Researcher: The target is a DUF4097 domain-containing protein, with this sequence: MINTREKDKIKSDIITKMLGDLERLYKNKEISEESYNELKLKYEKELEKIDEYYDFADLGDMIREKVERSLEKSLGKIDWYARNEFVKEDILKGKFESKDVEIDFRVENGRIELKKSDNDEYNVLIRKRVKARNRKDAEEEFEDIDVTIDLEEDRLSIHATDTVDIIAALPEKNYRIRAESENGVINISDLKGEETILRTENGKLVMKSLEFEKIDGKTENGRIDIGNIKTEDLKLFTENGSLVLDEIEADQIKAETENGHISCNCDANRQELKTERGSIRVNVSKGENIVSTEMGSIKIKVSENTKAEIEARVGMGRIKCQGRTIEEGGRYKKYIMNEEGTKEARIRAETDMGAIKIM

The starting minibinder is: MSKERKELIDKIIKAMFDLKLEVIKHLDSDEFDEDFLEKIDQALEDRKKNLPSFDDEDLKYLYDDLKDMIEAIKEDFEESE

Computed backbone of the complex, before any changes:
């Protein structure tokens, strides 16, 4: 059991740690002088309120210890030479003999772009990129880049090392697509088929005007932008980045980030949206809708013709809903909106800290 | 880095400190959860580390969210009094 004196000491410890962090940011020029001065005053004022009641001599020693531990990064030396970028391009052109086609593109450091061809031919640009002092050195590096192409009547596979971009214009077929990059953007547009799987570790995923039964997109560090989609099953994940979904028609949507915002303007029978650190903005017209964050706010727009049953929970913060309250507890409320609506929806919204606003 | 992005990042960092301060100011014994506070501290550190990976539009959403959270916390405690 923590008494009032122990809680005030914990509070003082936290304030002093924040003041130390603030000093570090200012010394490193990571915060403006105006912001630094304003914050310093605010934090010192709160600390002074606590110090008037207690002797906190030991607090200074603890803060110095924490500050010293947070300063362990040493910058490695960077060896660098003046280098220019050189490019070598090849074009793969032809026709698929099958109506059902598999695409498997994988690069390490490069962009993958898939788009619709104007005719019944595929046209694939394979672009090697190197940084070198001159063209002669670049030609040697181009030869070290491994590009493996496997082409069959119903399949095109391109796997490349180093820095290679793949830019493909594809004919109208029933596709199964897998595209992977470690460091690069993947952009796919104007294609149809059964399945699209996109993966990058460091890069943005962009999907536009697609018709697939399943779409699965994942990055670790990057934003996912997706728009004008017709699918049955949409699954999106990033660790660090926002998910922006616009004009989506789906049976079910699952979208998750750990650090970032989710914006979902979708028409789906089921939406499951989760972030840990960020806000969620979603429109709801029907079906089951599960929306959660840990640290952030949730804003939900309910269509006027949609009768919605709403369950909302908040740890620290507020719940505001334009509907009629039908049950209310401490940090839990139930509402009903648009009671004469012709469509039905159920909404479950939860945040540990932040606001839930339903309108 | 552009001037606009620099100013936005400054606003975000300031808002993170403002958010933390609002939580600290309203820590009462009956509503205080040390696990919750530790989660907030870790989440703010993670957000700060991840700022370089966000584009300008994501940074704007992050800033707006921090402002919304600060206001929600102020309103929650004002009505509890």
């Amino acid at each position: 059991m923590i008494n009032t004196r122990e809680k005030d000491k914990i509070k003082s410890d936290i304030i002093t740690k924040m003041l130390g962090d603030l000093e570090r940011l200012y010394k490193n020029k990571e915060i403006s002088e105006e912001s630094y001065n304003e914050l310093k005053l605010k934090y010192e004022k709160e600390l002074e309120k606590i110090d008037e009641y207690y002797d906190f001599a030991d607090l200074g020693d603890m803060i110095r210890e924490k500050v010293e531990r947070s300063l362990e990064k040493s910058l490695g030396k960077i060896d660098w030479y003046a280098r220019n970028e050189f490019v070598k391009e090849d074009i793969l052109k032809g026709k698929f003999e099958s109506k059902d086609v598999e695409i498997d593109f994988r690069v390490e450091n490069g962009r993958i772009e898939l788009k619709k061809s104007d005719n019944d031919e595929y046209n694939v640009l394979i672009r090697k990129r190197v940084k070198a002092r001159n063209r002669k050195d670049a030609e040697e590096e181009f030869e070290d880049i491994d590009v493996t192409i496997d082409l069959e009547e119903d399949r095109l596979s391109i796997h490349a090392t180093d820095t290679v971009d793949i830019i493909a214009a594809l004919p109208e077929k029933n596709y199964r697509i897998r595209a992977e990059s470690e460091n690069g953007v993947i952009n796919i547009s104007d294609l149809k088929g059964e399945e699209t799987i996109l993966r990058t570790e460091n890069g943005k995923l962009v999907m536009k005007s697609l018709e697939f039964e399943k779409i699965d997109g994942k990055t670790e560090n990057g934003r996912i932008d997706i728009g004008n989609i017709k699918t049955e099953d949409l699954k999106l994940f990033t660790e660090n980045g926002s998910l922006v979904l616009d004009e989506i028609e789906a049976d079910q949507i699952k979208a998750e980030t750990e650090n970032g915002h989710i914006s979902c303007n979708c028409d789906a029978n089921r939406q499951e949206l989760k972030t840990e650190r960020g806000s969620i903005r979603v429109n709801v017209s029907k079906g089951e809708n599960i929306v959660s964050t840990e640290m952030g706010s949730i804003k939900i727009k309910v269509s006027e013709n949609t009768k919605a049953e709403i369950e909302a929970r908040v740890g620290m913060g507020r719940i505001k809903c334009q509907g009629r309250t039908i049950e209310e507890g401490g940090r839990y409320k139930k509402y009903i909106m648009n009671e004469e609506g012709t469509k039905e929806a159920r909404i479950r919204a939860e945040t540990d800290m932040g606001a839930i606003k339903i309108m | 880095m552009s001037k606009e992005r620099k100013e936005l990042i400054d606003k975000i960092i300031k808002a993170m400190f403002d958010l933390k301060l609002e939580v600290i100011k309203h820590l009462d014994s009956d509503e205080f959860d040390e696990d919750f506070l530790e989660k907030i501290d870790q989440a703010l550190e993670d957000r700060k580390k991840n700022l370089p990976s966000f584009d300008d539009e994501d940074l704007k959403y992050l800033y707006d969210d921090l402002k919304d959270m600060i206001e929600a916390i102020k309103e929650d405690f004002e009505e509890s009094e």

Modeller: All the structures and binding effects here come from computation, not measurement.

Researcher: The first candidate has tyrosine in place of the binder's Asp46 and leucine in place of Phe54. Which binds more tightly, this or its parent, the starting design?

Modeller: Neither; they are predicted to be about equivalent, so the parent stays. On helix 2, Asp46 forms a salt bridge with target Arg277, whereas tyrosine hydrogen-bonds to target Asn240 and lies against Asn259. In the following loop, Phe54 rests on target Gly241 and Asn259, but the smaller leucine finds no lasting contact. Gains and losses may cancel.

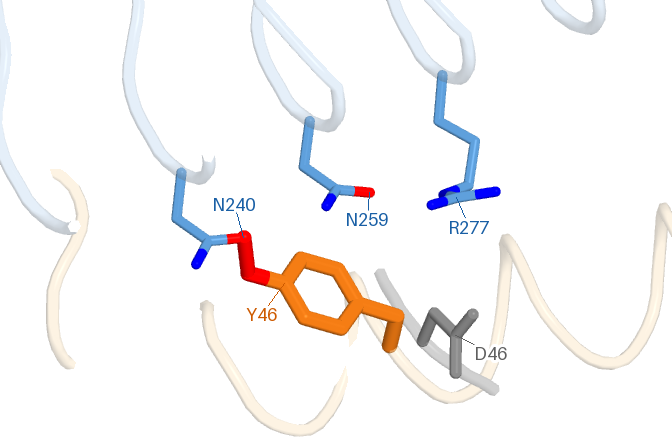
Tyrosine (orange) in place of binder Asp46 (gray), with target Asn240, Asn259 and Arg277 in blue. These views use one predicted model apiece and draw its polar contacts as dashes; the description keeps to bonds found in a majority of the models.

Researcher: Would methionine in place of both Phe17 and Ala72 hurt the binder's grip?

Modeller: Yes, it is predicted to weaken binding. Phe17, on helix 1, sits among target Met18, Leu22, Leu25, Leu39 and Tyr43. Methionine loses the Met18 contact, and a flexible chain may fill this hydrophobic patch less well than a ring. On helix 3, Met72 touches target Ala355 just as alanine does. The two edits' effects can't be separated.

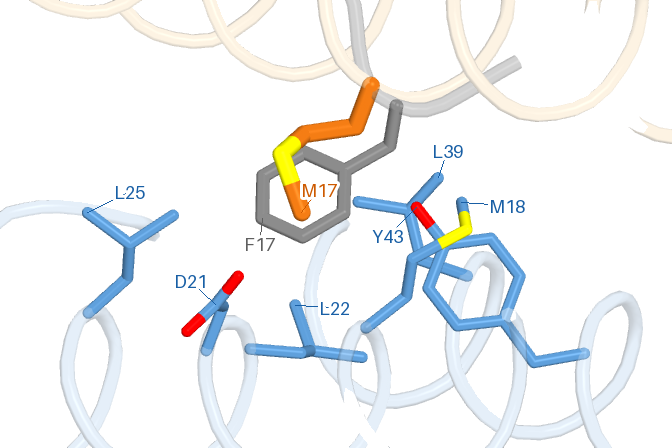
Methionine in place of binder Phe17, with target Met18, Leu22, Leu25, Leu39 and Tyr43.

Researcher: Does tryptophan in place of Asp46 improve binding, or is it a liability?

Modeller: Neither; it is modelled as neutral, and the parent stands. Like tyrosine, tryptophan gives up the salt bridge to target Arg277 for a hydrogen bond to Asn240 and packing against Asn240 and Asn259. This position seems to accept either an acid or a polar aromatic.

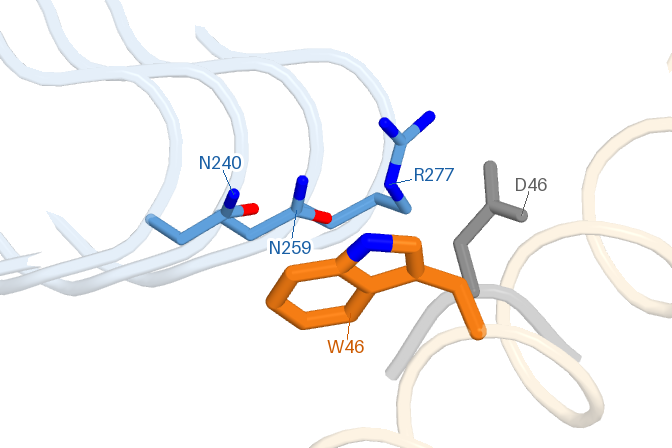
Tryptophan in place of binder Asp46, with target Asn240, Asn259 and Arg277.

Researcher: Compare asparagine in place of Asp65 with the parent. Which holds the target more tightly?

Modeller: The asparagine candidate, by prediction, and it becomes the parent. Asp65, on helix 3, lies against target Ser279 and hydrogen-bonds to the backbone of Ser297. Asparagine keeps those contacts, reaches target Gly278 and adds a hydrogen bond to the Met295 backbone. An amide can donate hydrogen bonds as well as accept them, which probably suits exposed backbone better than a carboxylate does.

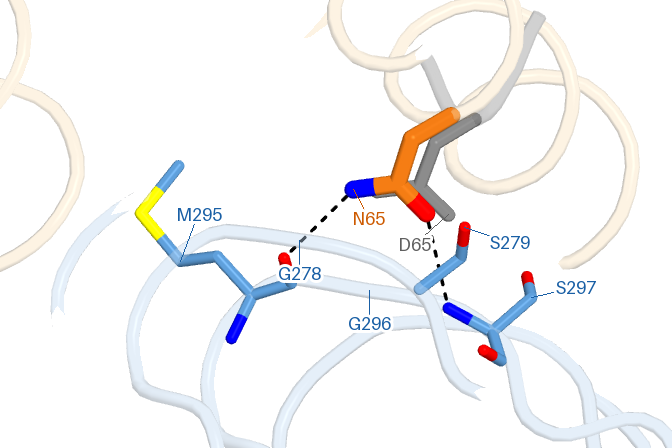
Asparagine in place of binder Asp65, with target Gly278, Ser279, Met295 and Ser297.

Researcher: Would glutamate in place of Asp18, together with valine in place of Lys39, loosen the grip?

Modeller: Yes, predicted binding is far weaker. On helix 1, Glu18 preserves aspartate's salt bridge to target Lys42. On helix 2, Lys39 pairs with target Asp352 and lies along Glu294 and Met295, while the short, uncharged valine holds none of them. That makes valine the likelier cause, though it isn't tested alone.

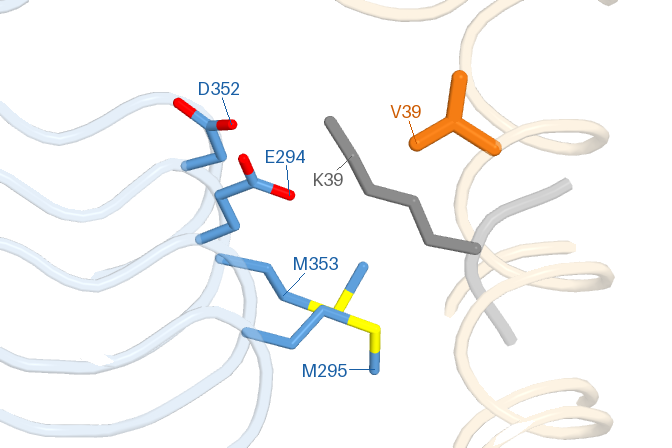
Valine in place of binder Lys39, with target Glu294, Met295 and Asp352.

Researcher: Is phenylalanine in place of Ile73 an improvement or a liability?

Modeller: A liability, according to the prediction. Both side chains reach from helix 3 to target Met316, so the ring gains no new partner. Elsewhere, binder Val23 loses touch with target Met316, and binder Phe36 with target Gly315. The extra bulk may disturb its neighbours.

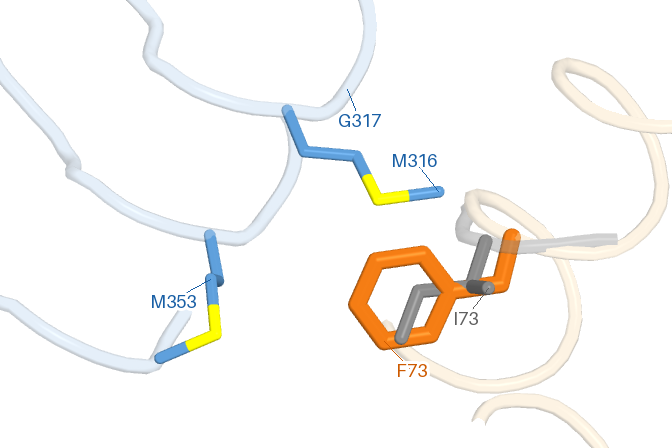
Phenylalanine in place of binder Ile73, with target Met316, Gly317 and Met353.

Researcher: With asparagine in place of Tyr61, does the candidate or the parent bind more tightly?

Modeller: They look equivalent in the model, so the parent is kept. Tyr61, on helix 3, leans on target His261, while asparagine only grazes His261 and Ser242. The ring's contact apparently contributes little.

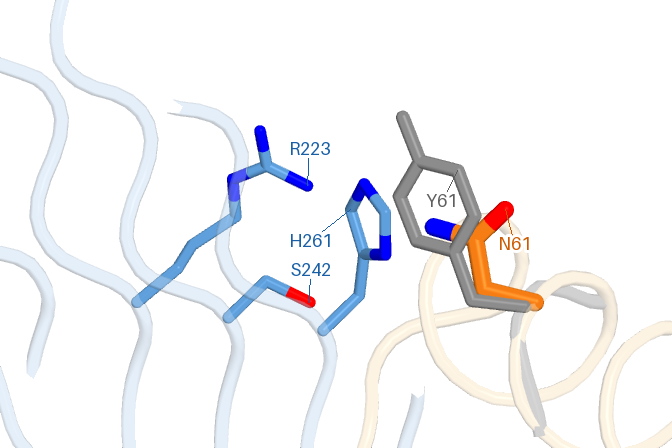
Asparagine in place of binder Tyr61, with target Ser242 and His261.

Researcher: Would tyrosine in place of Phe36, along with threonine in place of Ile40, hurt binding?

Modeller: No, the pair is predicted to improve it, and both edits pass into the new parent. On helix 2, Tyr36 covers the same target residues as phenylalanine: Gly315, Met316, Asp352 and Met353. Thr40 meets target Met353, as isoleucine does. Farther off, binder Asp28 gains a salt bridge to target Lys11. The unchanged local contacts don't explain the gain, and neither edit can take the credit alone.

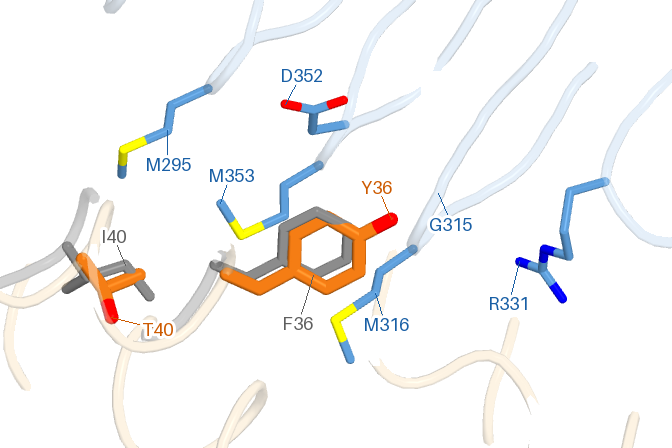
Tyrosine in place of binder Phe36 and threonine in place of Ile40, with target Gly315, Met316, Asp352 and Met353.

Researcher: Does tyrosine in place of Ser53 help binding or hinder it?

Modeller: Neither; the computed effect is neutral, and the edit is dropped. Ser53, at the end of helix 2, only brushes target Asn221 and Asn240. Tyrosine settles against Asn221, but a ring on a polar residue at the rim probably offers little.

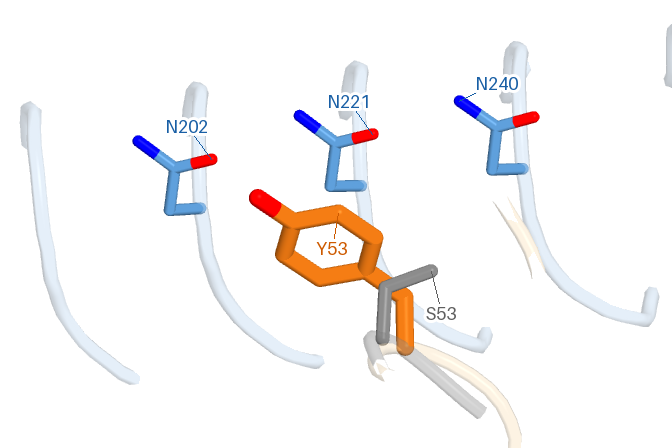
Tyrosine in place of binder Ser53, with target Asn221 and Asn240.

Researcher: Set arginine in place of Asp41 against the parent. Which is the tighter binder?

Modeller: The parent, by a wide predicted margin. Asp41, on helix 2, scarcely reaches target Met18. Arginine extends to target Ile14, Lys17 and Met18 and forms a salt bridge with Asp21. However, binder Tyr36 loses target Gly315 and Met316, and binder His26 also loses Met316. Accommodating the long side chain may cost more valuable packing elsewhere.

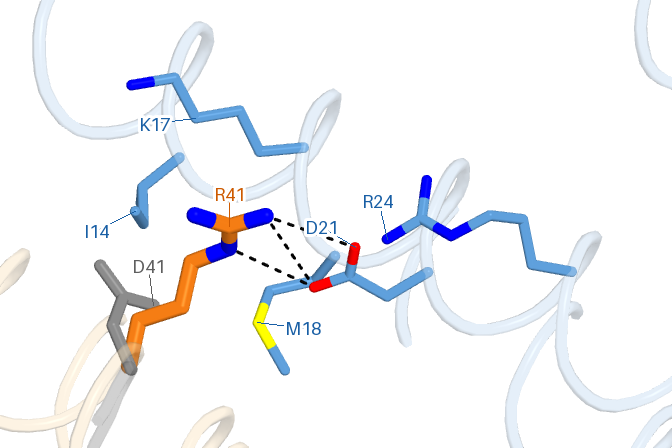
Arginine in place of binder Asp41, with target Ile14, Lys17, Met18 and Asp21.

Researcher: Would leucine in place of Met69 weaken the binder's hold?

Modeller: Yes, weaker binding is expected. Met69, on helix 3, lies across target Met295, Gly296, Met353 and Gly354. Leucine misses Gly354, and binder Lys39 slips away from target Met295 and Met353. An unbranched, flexible chain seems to fit between these glycine-containing loops better than a branched one.

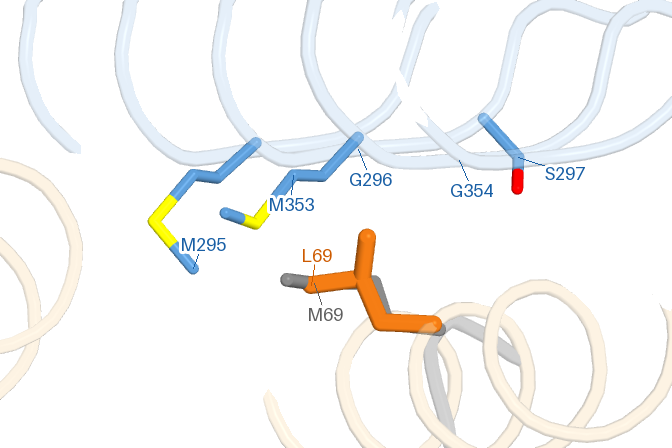
Leucine in place of binder Met69, with target Met295, Gly296, Met353 and Gly354.

Researcher: Is glycine in place of Asp18 a benefit or a liability?

Modeller: It's a large predicted liability. The salt bridge to target Lys42 disappears, leaving only faint contact with target Leu39. Glycine also tends to destabilize helices, so both the lost charge pair and a looser helix 1 could contribute.

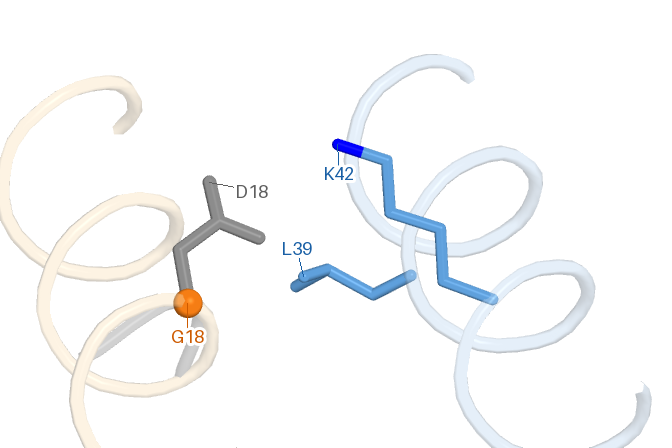
Glycine in place of binder Asp18, with target Leu39 and Lys42.

Researcher: Compare aspartate in place of Tyr36 with the parent. Which grips more tightly?

Modeller: The parent is predicted to bind far more tightly. Tyrosine spans target Gly315, Met316, Asp352 and Met353, while aspartate makes no stable contact. Phenylalanine covers that same surface, so the ring is probably what matters. A small acid is a poor match for methionines and may be repelled by target Asp352.

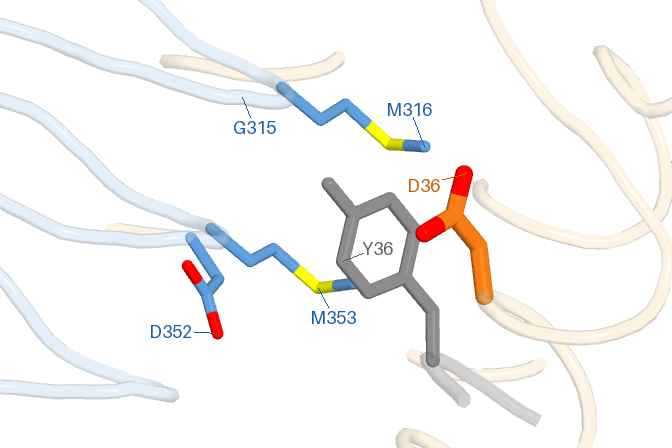
Aspartate in place of binder Tyr36, with target Gly315, Met316, Asp352 and Met353.

Researcher: Would lysine in place of Glu34, combined with arginine in place of Asp41, hurt the grip?

Modeller: Yes, modelled binding falls sharply. Position 34, on helix 2, hardly engages: glutamate skims target Ile2, and lysine skims Ile10 and Asp13. Arg41 again pairs with target Asp21, here also approaching the like-charged Arg24, and binder His26 and Tyr36 again lose contacts. Arginine alone already gives a large predicted loss, and lysine doesn't rescue it.

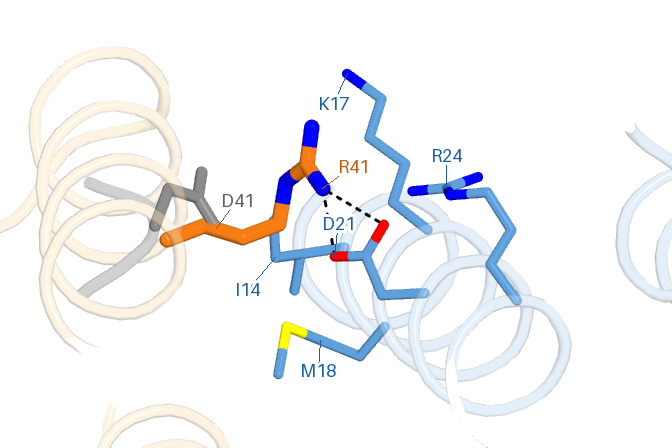
Arginine in place of binder Asp41, with target Lys17, Met18, Asp21 and Arg24.

Researcher: Do tyrosine in place of Glu31 and phenylalanine in place of Glu57 improve binding, or are they a liability?

Modeller: Together they are a predicted liability. Glu31, in the loop after helix 1, trades its salt bridge with target Arg331 for tyrosine packing on Gly315 and Met316. On helix 3, Phe57 rests against target Arg223 but can't pair with its charge as glutamate does. The binder also shifts on the target. Losing the charge pairs may be responsible, though neither edit is isolated.

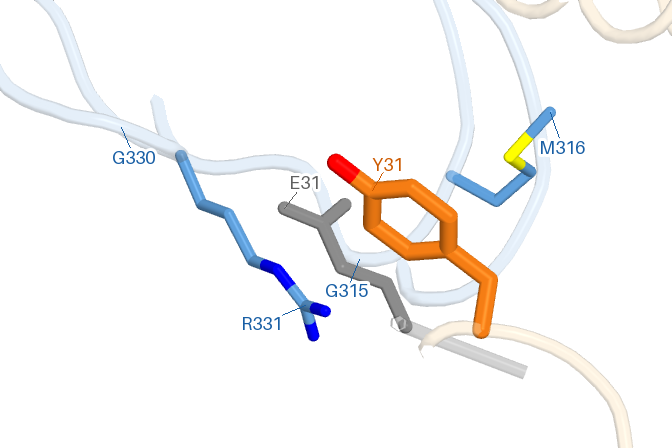
Tyrosine in place of binder Glu31, with target Gly315, Met316 and Arg331.

Researcher: Which design is best overall?

Modeller: The one carrying Tyr36, Thr40 and Asn65. It is predicted to bind far better than the start, with a confidently modelled interface. Its sequence is: MSKERKELIDKIIKAMFDLKLEVIKHLDSDEFDEDYLEKTDQALEDRKKNLPSFDDEDLKYLYDNLKDMIEAIKEDFEESE

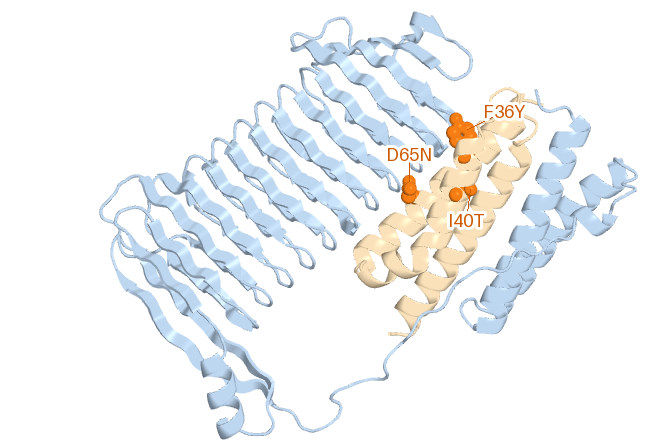
The final complex, with the target pale blue, the binder pale orange and the side chains that differ from the start as orange spheres.

Researcher: What does this target want from a binder?

Modeller: The predictions favor close packing on the target's loops around Met295, Met316 and Met353. On the binder, that means an aromatic at 36, best seen as tyrosine alongside Thr40, plus methionine at 69 and isoleucine at 73. An amide at 65 suits the nearby target backbone.

They also favor an acid at binder position 18, facing target Lys42. Less certainly, because the evidence comes from paired edits, they favor keeping Phe17 against the target's helices, Lys39 opposite target Asp352, and Glu31 and Glu57 opposite target arginines. Binder positions 46, 53 and 61 look tolerant, as does 54 in the pairing tried.

The substitutions to avoid are glycine at 18, aspartate at 36, arginine at 41, leucine at 69 and phenylalanine at 73. In these models, a new contact is no guarantee of tighter binding, particularly when packing on the methionine loops is lost.